The binder, an antibody Fv, covers two helical stretches and their adjoining loops on a putative Se/S carrier protein-like domain-containing protein from Oscillospiraceae. All structures and outcomes here are model predictions, untested by experiment.

Target: MNFEYCLIVFNSTHAAMAAEKALKGSFEITIMPTLREISQSCGISVRFLPGDYDAVKAFLPGSPVPEGSYTIYGVARVDGKVVPQQLYPELA

Starting design: VH: DVQLQQSGAELVRPGASVKLSCKASGYDVLYLPLHWVKQTPVHGLEWIGAIFIGFGNTAYSQKFKGKATKTADKSSSTAYMELRSLTSEDSAVYYCTIPTRKRGFKQYWGQGTLVTVSS VL: DIVMTQSPKSMSMSVGERVTLSCKASENVKNLFSWYQQKPEQSPKLLIYGASNRYTGVPDRFTGSGSATDFTLTLSSVQAEDLADYYCGQLEVKLITFGAGTKLELK

Co-folded model of the target and the binder:
């Protein structure tokens, strides 16, 4: 599935703000509202380029972003509908 | 663009300490990780660790824990690395480097600092 | 720790010959993989990033290929200015690992 973008969602606004600060120097990112298709406690998400997924995933551990505070989705459009797919943590 | 200016060559005796510097200039340098790399003929390039100048977060290679201490001065955008209890095995060229994927992948290198440990 | 194994340690070539350098990672590094050129008394310079993408200004005679654990750098026709040491490396947040290098010499 070709993703239009990737989205990091967070369990708190604090984690979202930490992620924006940590990523904005190294990656092309955008803050956006968390998609309604994603069940979530925090309404703020970080959008980034799908081609940067492996690099972002490798960057986040050891960064100022708390471990366990985020989930990464790939977002595609299928038949006009927004379809998020969880990429990290990987589902069994 | 980012520019990295490193401190000058050091000639030191065994058992001493040395503090190297790397001044970063350019847009957004406080939000970029700065990495330190050691180069010797025997081992080639070895990663020492990284620091975010603006955040203060650090990471160290397991090999260099206890040998190297990284600090930074946010106001001058300068990263420092102190090497303690020097031996001849610490004689090397030390680089600072900054990778980024903003506006395409790029990696900037300092000019290197030669450290010679000799009696 | 990830180990990057480069081969050969050195090679001597004539101008115009095709050269292939190898780098193998002990673990899957995806495409978080780069090749560097270092000429005497200079800092390393990025040649290839993301396993196969040429950095700005790198001649098209340099081609990177591979993924996961096995990577190659190919020079289709070696030039005199290509005399240098070549390093592979992987970049992760926790660890950056380099190979020991390959020295390319002209006969």
């Amino acid at each position: 599935m070709n993703f239009e973008y990737c989205l990091i969602v967070f369990n708190s606004t604090h984690a979202a703000m930490a992620a924006e600060k940590a990523l904005k120097g190294s990656f092309e990112i955008t803050i956006m509202p968390t998609l309604r298709e994603i069940s979530q406690s925090c309404g703020i998400s970080v959008r980034f380029l799908p081609g940067d997924y492996d690099a972002v995933k490798a960057f986040l551990p050891g960064s100022p972003v708390p471990e366990g505070s985020y989930t990464i989705y790939g977002v595609a459009r299928v038949d006009g509908k927004v379809v998020p797919q969880q990429l990290y943590p990987e589902l069994a | 663009d980012v520019q990295l200016q490193q401190s000058g060559a050091e000639l030191v005796r065994p058992g001493a300490s040395v503090k190297l510097s790397c001044k970063a200039s350019g847009y957004d340098v406080l939000y970029l990780p700065l990495h330190w790399v050691k180069q010797t003929p025997v081992h080639g390039l070895e990663w020492i660790g990284a620091i975010f100048i603006g955040f203060g977060n650090t990471a160290y290679s397991q090999k260099f824990k206890g040998k190297a201490t990284k600090t930074a001065d946010k106001s001058s955008s300068t990263a420092y690395m102190e090497l303690r209890s020097l031996t001849s095995e610490d004689s090397a060229v030390y680089y600072c480097t900054i990778p980024t994927r903003k506006r395409g992948f790029k990696q900037y290198w300092g000019q290197g600092t030669l450290v010679t440990v000799s009696s | 720790d990830i180990v990057m194994t480069q081969s050969p340690k050195s090679m001597s070539m004539s101008v115009g010959e095709r050269v292939t350098l190898s780098c193998k990672a002990s673990e899957n590094v995806k495409n978080l993989f780069s090749w560097y050129q270092q000429k005497p008394e200079q800092s390393p310079k990025l040649l290839i990033y993301g396993a196969s993408n040429r950095y700005t200004g790198v001649p098209d005679r340099f081609t990177g290929s591979g993924s996961a654990t096995d990577f190659t750098l190919t020079l289709s026709s070696v030039q005199a200015e290509d005399l240098a040491d070549y390093y592979c490396g992987q970049l992760e947040v926790k660890l950056i690992t380099f190979g020991a290098g390959t020295k390319l010499e002209l006969k």

One stretch runs from Lys21 to Glu28, the other from Gly51 to Pro64. Binder residues are marked VH or VL and numbered sequentially along each chain; unmarked residues are the target's. Each mutant is made from, and compared with, the working design, the best so far.

## Mutant 1

If VH Tyr31→Val, VH Pro33→Asp, VH Phe55→Leu and VL Leu32→Ile were made, would binding suffer?

Result: Yes, predicted binding would suffer badly. Originally VH Tyr31 rests on Lys24, VH Pro33 grazes Ser26, VH Phe55 covers Lys21, Ala22 and Pro64, and VL Leu32 meets Asp54 and Ala55. The mutant has no reliable placement, and no single mutation can be blamed.

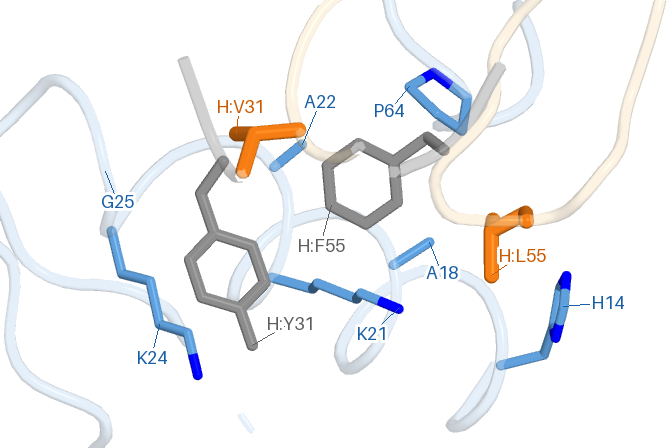
VH Tyr31→Val and VH Phe55→Leu near Lys21, Ala22, Lys24 and Pro64, with old side chains gray, new ones orange and target residues blue. Dashes in these pictures mark polar contacts in a single prediction; the text counts only contacts that most of the models share.

## Mutant 2

Does VH Phe55→Ser reduce affinity?

Result: Yes, predicted affinity decreases. Serine in this CDR-H2 position gives up the ring's packing on Lys21 and Ala22 and only brushes Pro64, which VH Asn57 also loses. The patch probably needs a larger, nonpolar cover.

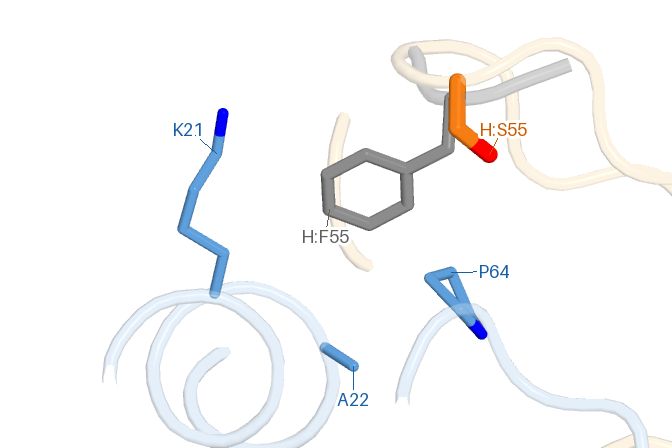
VH Phe55→Ser beside Lys21, Ala22 and Pro64.

## Mutant 3

Is the VH Arg103→Ser version a better binder?

Result: No, they are predicted to be on par, so the working design stays. A hydrogen bond from the VH Arg103 backbone to Glu28 fades to a slight touch, suggesting that this CDR-H3 contact contributes little.

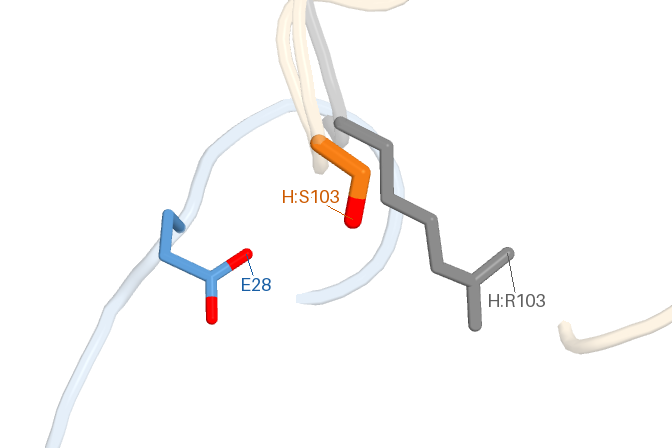
VH Arg103→Ser beside Glu28.

## Mutant 4

What is the expected outcome of VH Leu32→Trp, VH Phe55→Met, VH Arg101→Asp and VL Leu32→Val?

Result: Probably greatly diminished binding, with no dependable pose. In the working design, VH Leu32 lies against Gly25 and Ser26, and VH Arg101 forms a salt bridge with Asp52. Tryptophan might crowd the former site and aspartate repel Asp52, but neither effect is isolated.

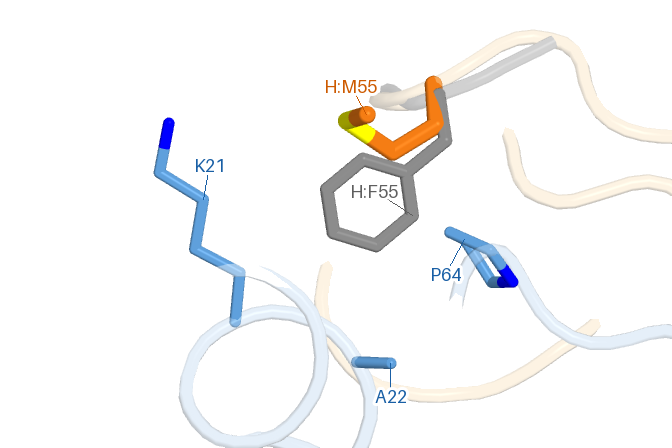
VH Phe55→Met near Lys21, Ala22 and Pro64, with the mutant laid onto the working design's pose.

## Mutant 5

Does VH Arg101→Lys retain, exceed or fall short of the working design's binding?

Result: It is predicted to fall short. Lysine keeps the Asp52 salt bridge, the backbone hydrogen bond with Ser26 and the packing on Phe27 and Ala55, although neighboring VH Lys102 slips off Glu28. These contacts hardly explain the decline; arginine's broad, flat guanidinium may fit better.

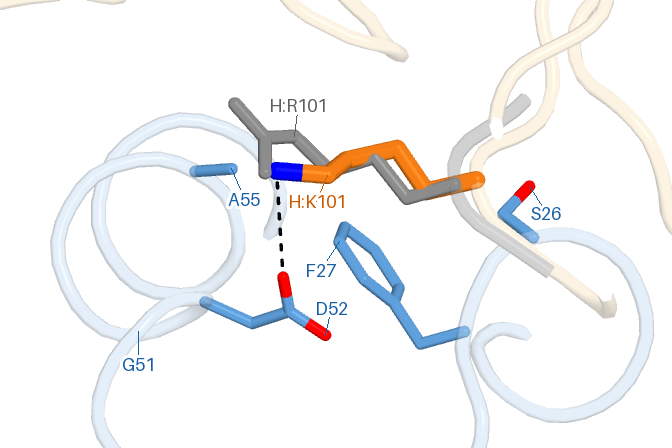
VH Arg101→Lys among Ser26, Phe27, Asp52 and Ala55.

## Mutant 6

What happens to binding with VH Pro33→Ile?

Result: Predicted binding deteriorates sharply. The proline only skims Ser26, yet without it the binder finds no trustworthy pose. Its ring may hold CDR-H1 in shape, a role that direct contacts would not reveal.

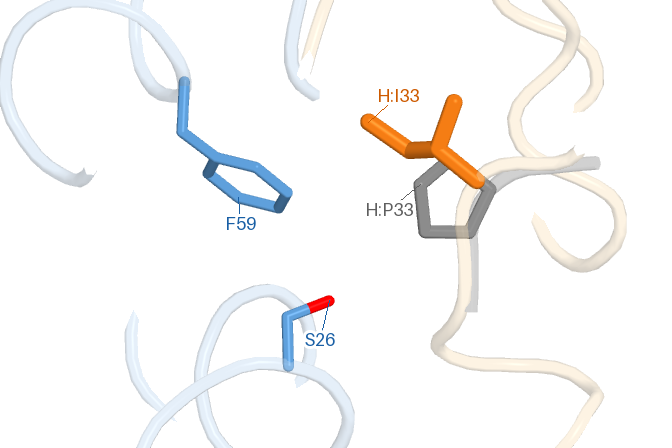
VH Pro33→Ile near Ser26 and Phe59.

## Mutant 7

If VL Leu32→Trp were made, would binding suffer?

Result: Yes, modelled binding would suffer. Tryptophan in this CDR-L1 position keeps Asp54 and Ala55 and reaches Ala58, but VL Lys30 loses Asp54. The large ring may displace its neighbor from the helix.

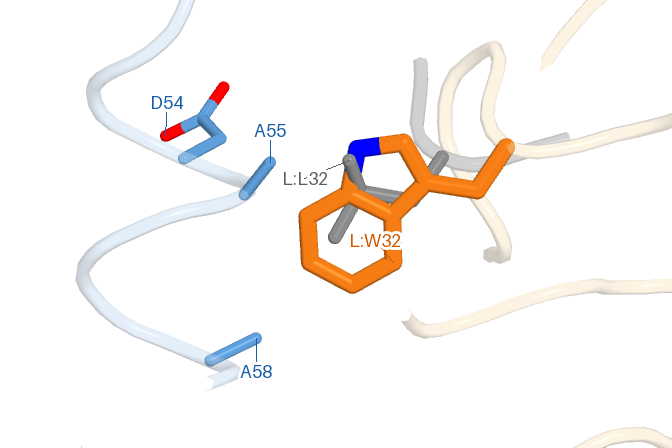
VL Leu32→Trp against Asp54, Ala55 and Ala58.

## Mutant 8

Does VH Asn57→Phe reduce affinity?

Result: No, predicted affinity increases, and this becomes the working design. Asparagine packs only on Pro64, whereas phenylalanine spreads across Gly62, Ser63 and Pro64. A flat ring probably suits this loop of small residues, outweighing the contacts lost by VH Phe55 with Ala22 and VL Val93 with Phe59.

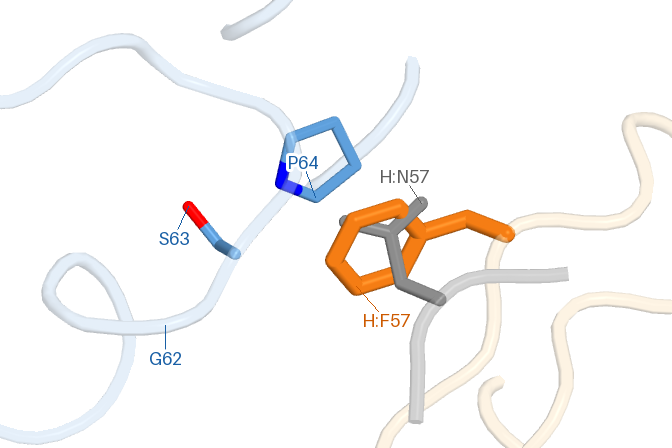
VH Asn57→Phe against Gly62, Ser63 and Pro64.

## Mutant 9

Is the version with VH Tyr31→Asp, VH Phe57→Asn, VH Arg101→Tyr and VL Glu92→Lys a better binder?

Result: No, it is predicted to be poorer. VH Tyr101 lacks the Asp52 salt bridge, and VH Thr100 and VH Lys102 lose contacts with Gly25. VH Asp31 still meets Lys24, while VL position 92 stays peripheral. New hydrogen bonds from VH Asn57 to the Gly62 and Ser63 backbone, and a salt bridge from VL Lys30 to Asp54, apparently cannot compensate.

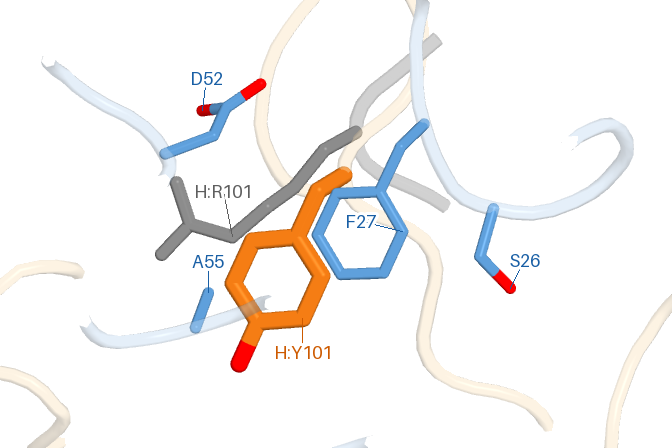
VH Arg101→Tyr among Ser26, Phe27, Asp52 and Ala55.

## Mutant 10

What is the expected outcome of VH Tyr31→Asp, VH Phe52→His, VH Phe55→Leu and VL Val93→Pro?

Result: Probably improved binding, and all four are carried forward. VL Pro93 in CDR-L3 packs on Phe27, Ala55 and Phe59, where valine only grazed Ala58. VH Leu55 keeps Lys21 and trades Pro64 for Ala22. VH His52 draws back from Ala22, while VH Phe57 leaves Gly62 and gains Ala22 and Phe59. VH Asp31 stays on Lys24, whose charge it may complement. Closer nonpolar packing could explain the gain, but the credit cannot be divided.

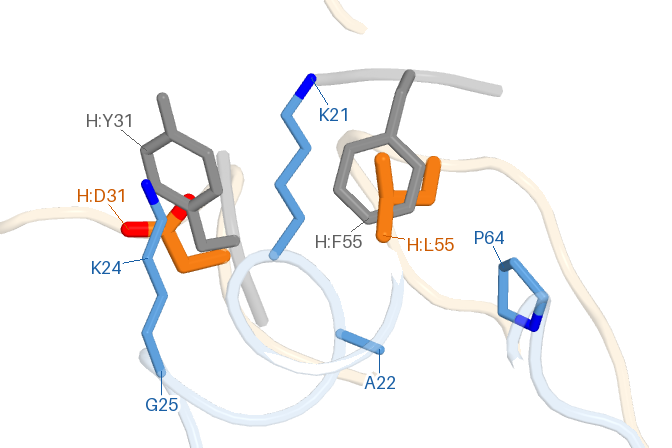
VH Tyr31→Asp and VH Phe55→Leu near Lys21, Ala22, Lys24 and Pro64.

## Mutant 11

Does VH Phe57→Ser retain, exceed or fall short of the working design's binding?

Result: It falls short in the prediction. The ring spans Ala22, Phe59, Ser63 and Pro64, but serine reaches only Pro64, and VH Arg101 loses packing on Asp52. Like asparagine, serine seems too small and polar to bridge the two stretches.

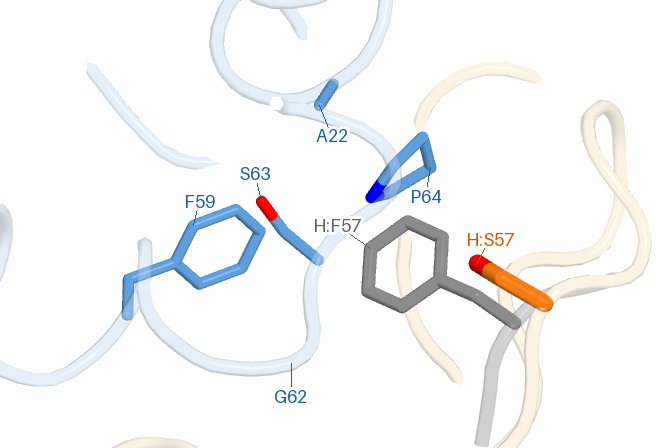
VH Phe57→Ser near Ala22, Phe59, Ser63 and Pro64.

## Mutant 12

What happens to binding with VH Arg101→Phe?

Result: Predicted binding deteriorates. Phenylalanine preserves the Ser26 backbone bond and the packing on Phe27 and Ala55, but loses Asp52. VH Phe57 also leaves Ala22, and VH Lys102 leaves Gly25. Since lysine falls short too, the site probably rewards arginine's charge and shape together.

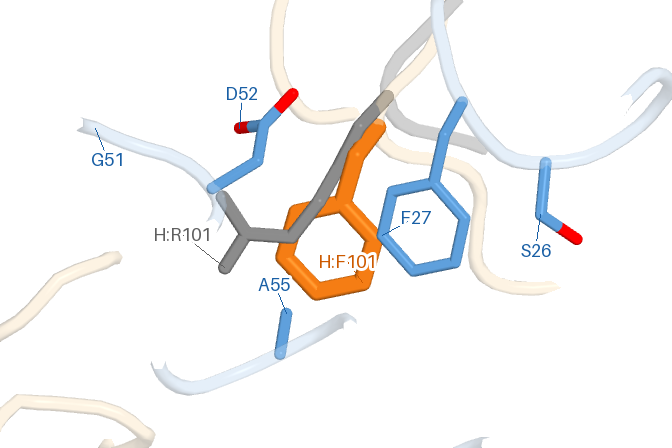
VH Arg101→Phe among Ser26, Phe27, Asp52 and Ala55.

## Mutant 13

If VH Asp31→Asn, VH Leu32→Phe, VH Leu55→Pro and VH Arg101→Met were made, would binding suffer?

Result: Yes, predicted binding would suffer severely, and the pose is uncertain. The replaced residues touch Lys21, Ala22, Lys24, Gly25 and Asp52, among others. Methionine cannot form the salt bridge and proline may distort CDR-H2, but the causes cannot be separated.

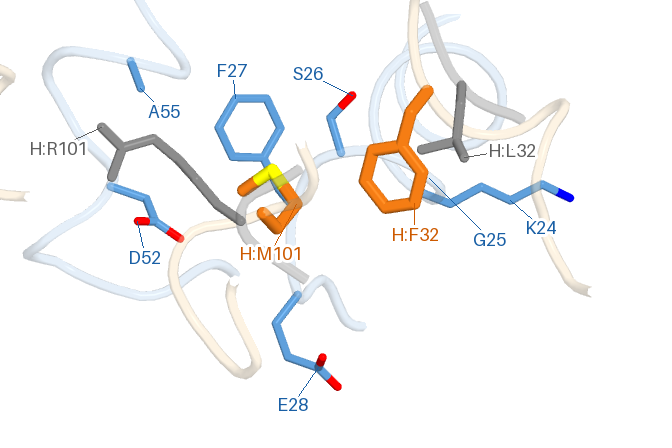
VH Arg101→Met and VH Leu32→Phe near Gly25, Ser26, Phe27 and Asp52, with the mutant laid onto the working design's pose.

## Mutant 14

Do VH Phe57→Asn, VL Glu92→Gly, VL Pro93→Val and VL Lys94→Ser reduce affinity?

Result: Yes, computed affinity decreases. VH Asn57 keeps only Pro64. In CDR-L3, packing fades between VL position 92 and Ala58, and between VL position 93 and Phe27, Ala55 and Phe59. VL Ser94 lacks the lysine's hydrogen bonds to the Phe59 and Pro61 backbone. Together, these probably leave Phe59 poorly covered.

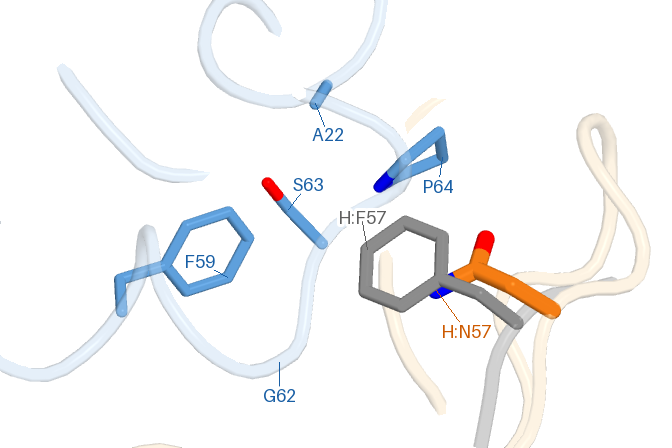
VH Phe57→Asn near Ala22, Phe59, Ser63 and Pro64.

## Mutant 15

Is the version with VH Pro33→Ile, VH Phe57→Glu, VH Lys102→Thr and VL Pro93→Tyr a better binder?

Result: No, it is predicted to be far poorer and has no credible pose. It replaces two residues that pack on Phe59, along with VH Lys102, which hydrogen-bonds to the Lys24 and Ser26 backbone. VH Pro33→Ile was very damaging alone and might suffice here, so little can be said of the others.

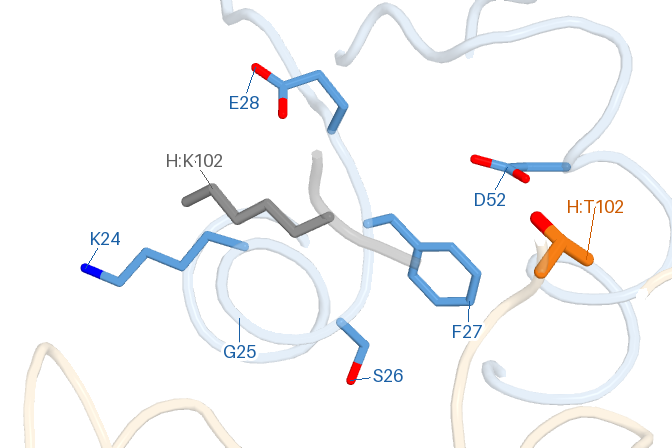
VH Lys102→Thr near Lys24, Ser26, Phe27 and Glu28, with the mutant laid onto the working design's pose.

## Mutant 16

What is the expected outcome of VH Leu32→Pro?

Result: Probably much weaker binding. Proline keeps Gly25 and adds Ser26, while VH Leu30 gains Lys24 and a backbone bond with Gly25. However, VH Asp31 loses Lys24, VH Phe57 loses Ala22 and VH Lys102 loses Glu28. Consecutive prolines may reshape CDR-H1, though the contacts alone do not explain so large a drop.

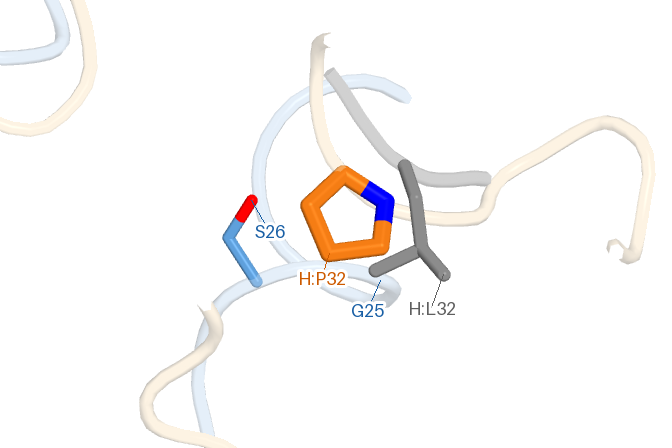
VH Leu32→Pro beside Gly25 and Ser26.

## Mutant 17

Does VH Pro99→Leu retain, exceed or fall short of the working design's binding?

Result: It is predicted to exceed it, and the mutation is kept. Neither residue touches the target steadily, but VH Pro33 now packs on Phe59. The benefit is probably indirect, perhaps through the way CDR-H3 settles against neighboring loops.

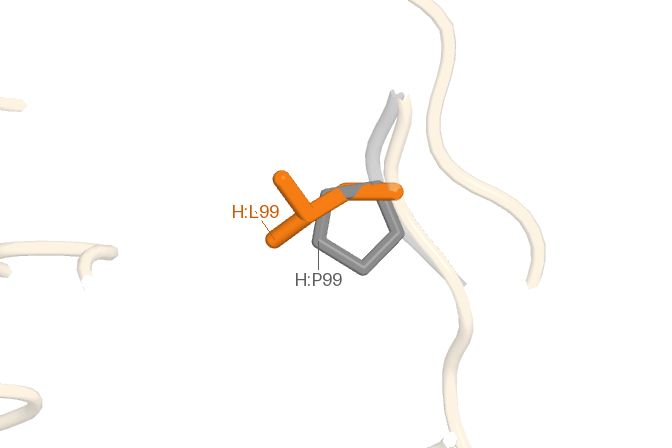
VH Pro99→Leu, with no target residue close enough to draw.

## What the target wants

The best design is mutant 17, with a confidently modelled interface and far better predicted binding than the start. It carries VH Tyr31→Asp, VH Phe52→His, VH Phe55→Leu, VH Asn57→Phe, VH Pro99→Leu and VL Val93→Pro.

Final design: VH: DVQLQQSGAELVRPGASVKLSCKASGYDVLDLPLHWVKQTPVHGLEWIGAIHIGLGFTAYSQKFKGKATKTADKSSSTAYMELRSLTSEDSAVYYCTILTRKRGFKQYWGQGTLVTVSS VL: DIVMTQSPKSMSMSVGERVTLSCKASENVKNLFSWYQQKPEQSPKLLIYGASNRYTGVPDRFTGSGSATDFTLTLSSVQAEDLADYYCGQLEPKLITFGAGTKLELK

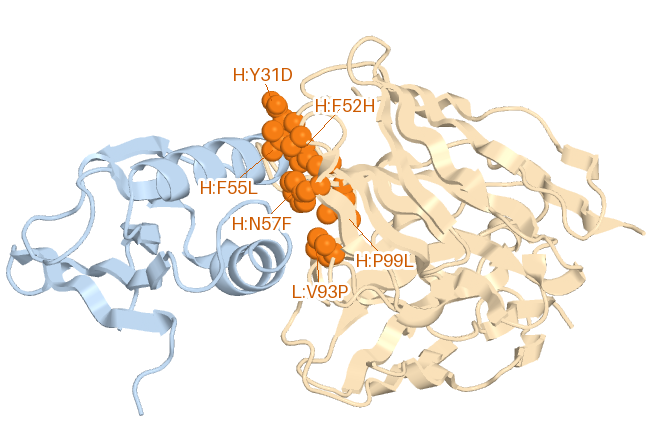
The final complex, with the target pale blue, the binder pale orange and side chains that differ from the start as orange spheres.

The predictions favor a CDR-H3 whose VH Thr100, VH Arg101 and VH Lys102 hydrogen-bond to the target backbone from Lys24 to Ser26. Arginine at VH position 101, paired with Asp52 and lying on Phe27 and Ala55, does better than lysine or phenylalanine. VH position 103 tolerates serine.

They also favor nonpolar cover over Ala22, Phe59 and Pro64: an aromatic ring at VH position 57, with leucine or phenylalanine at VH position 55. VL Pro93 on Phe59 and VH Asp31 on Lys24 fit this interface, though neither is tested alone. Proline at VH position 33 and leucine at VH position 99 appear to help through loop shape.

The predictions argue against small polar residues at VH positions 55 and 57, isoleucine at VH position 33, proline at VH position 32 and tryptophan at VL position 32, even where a mutation adds contacts of its own.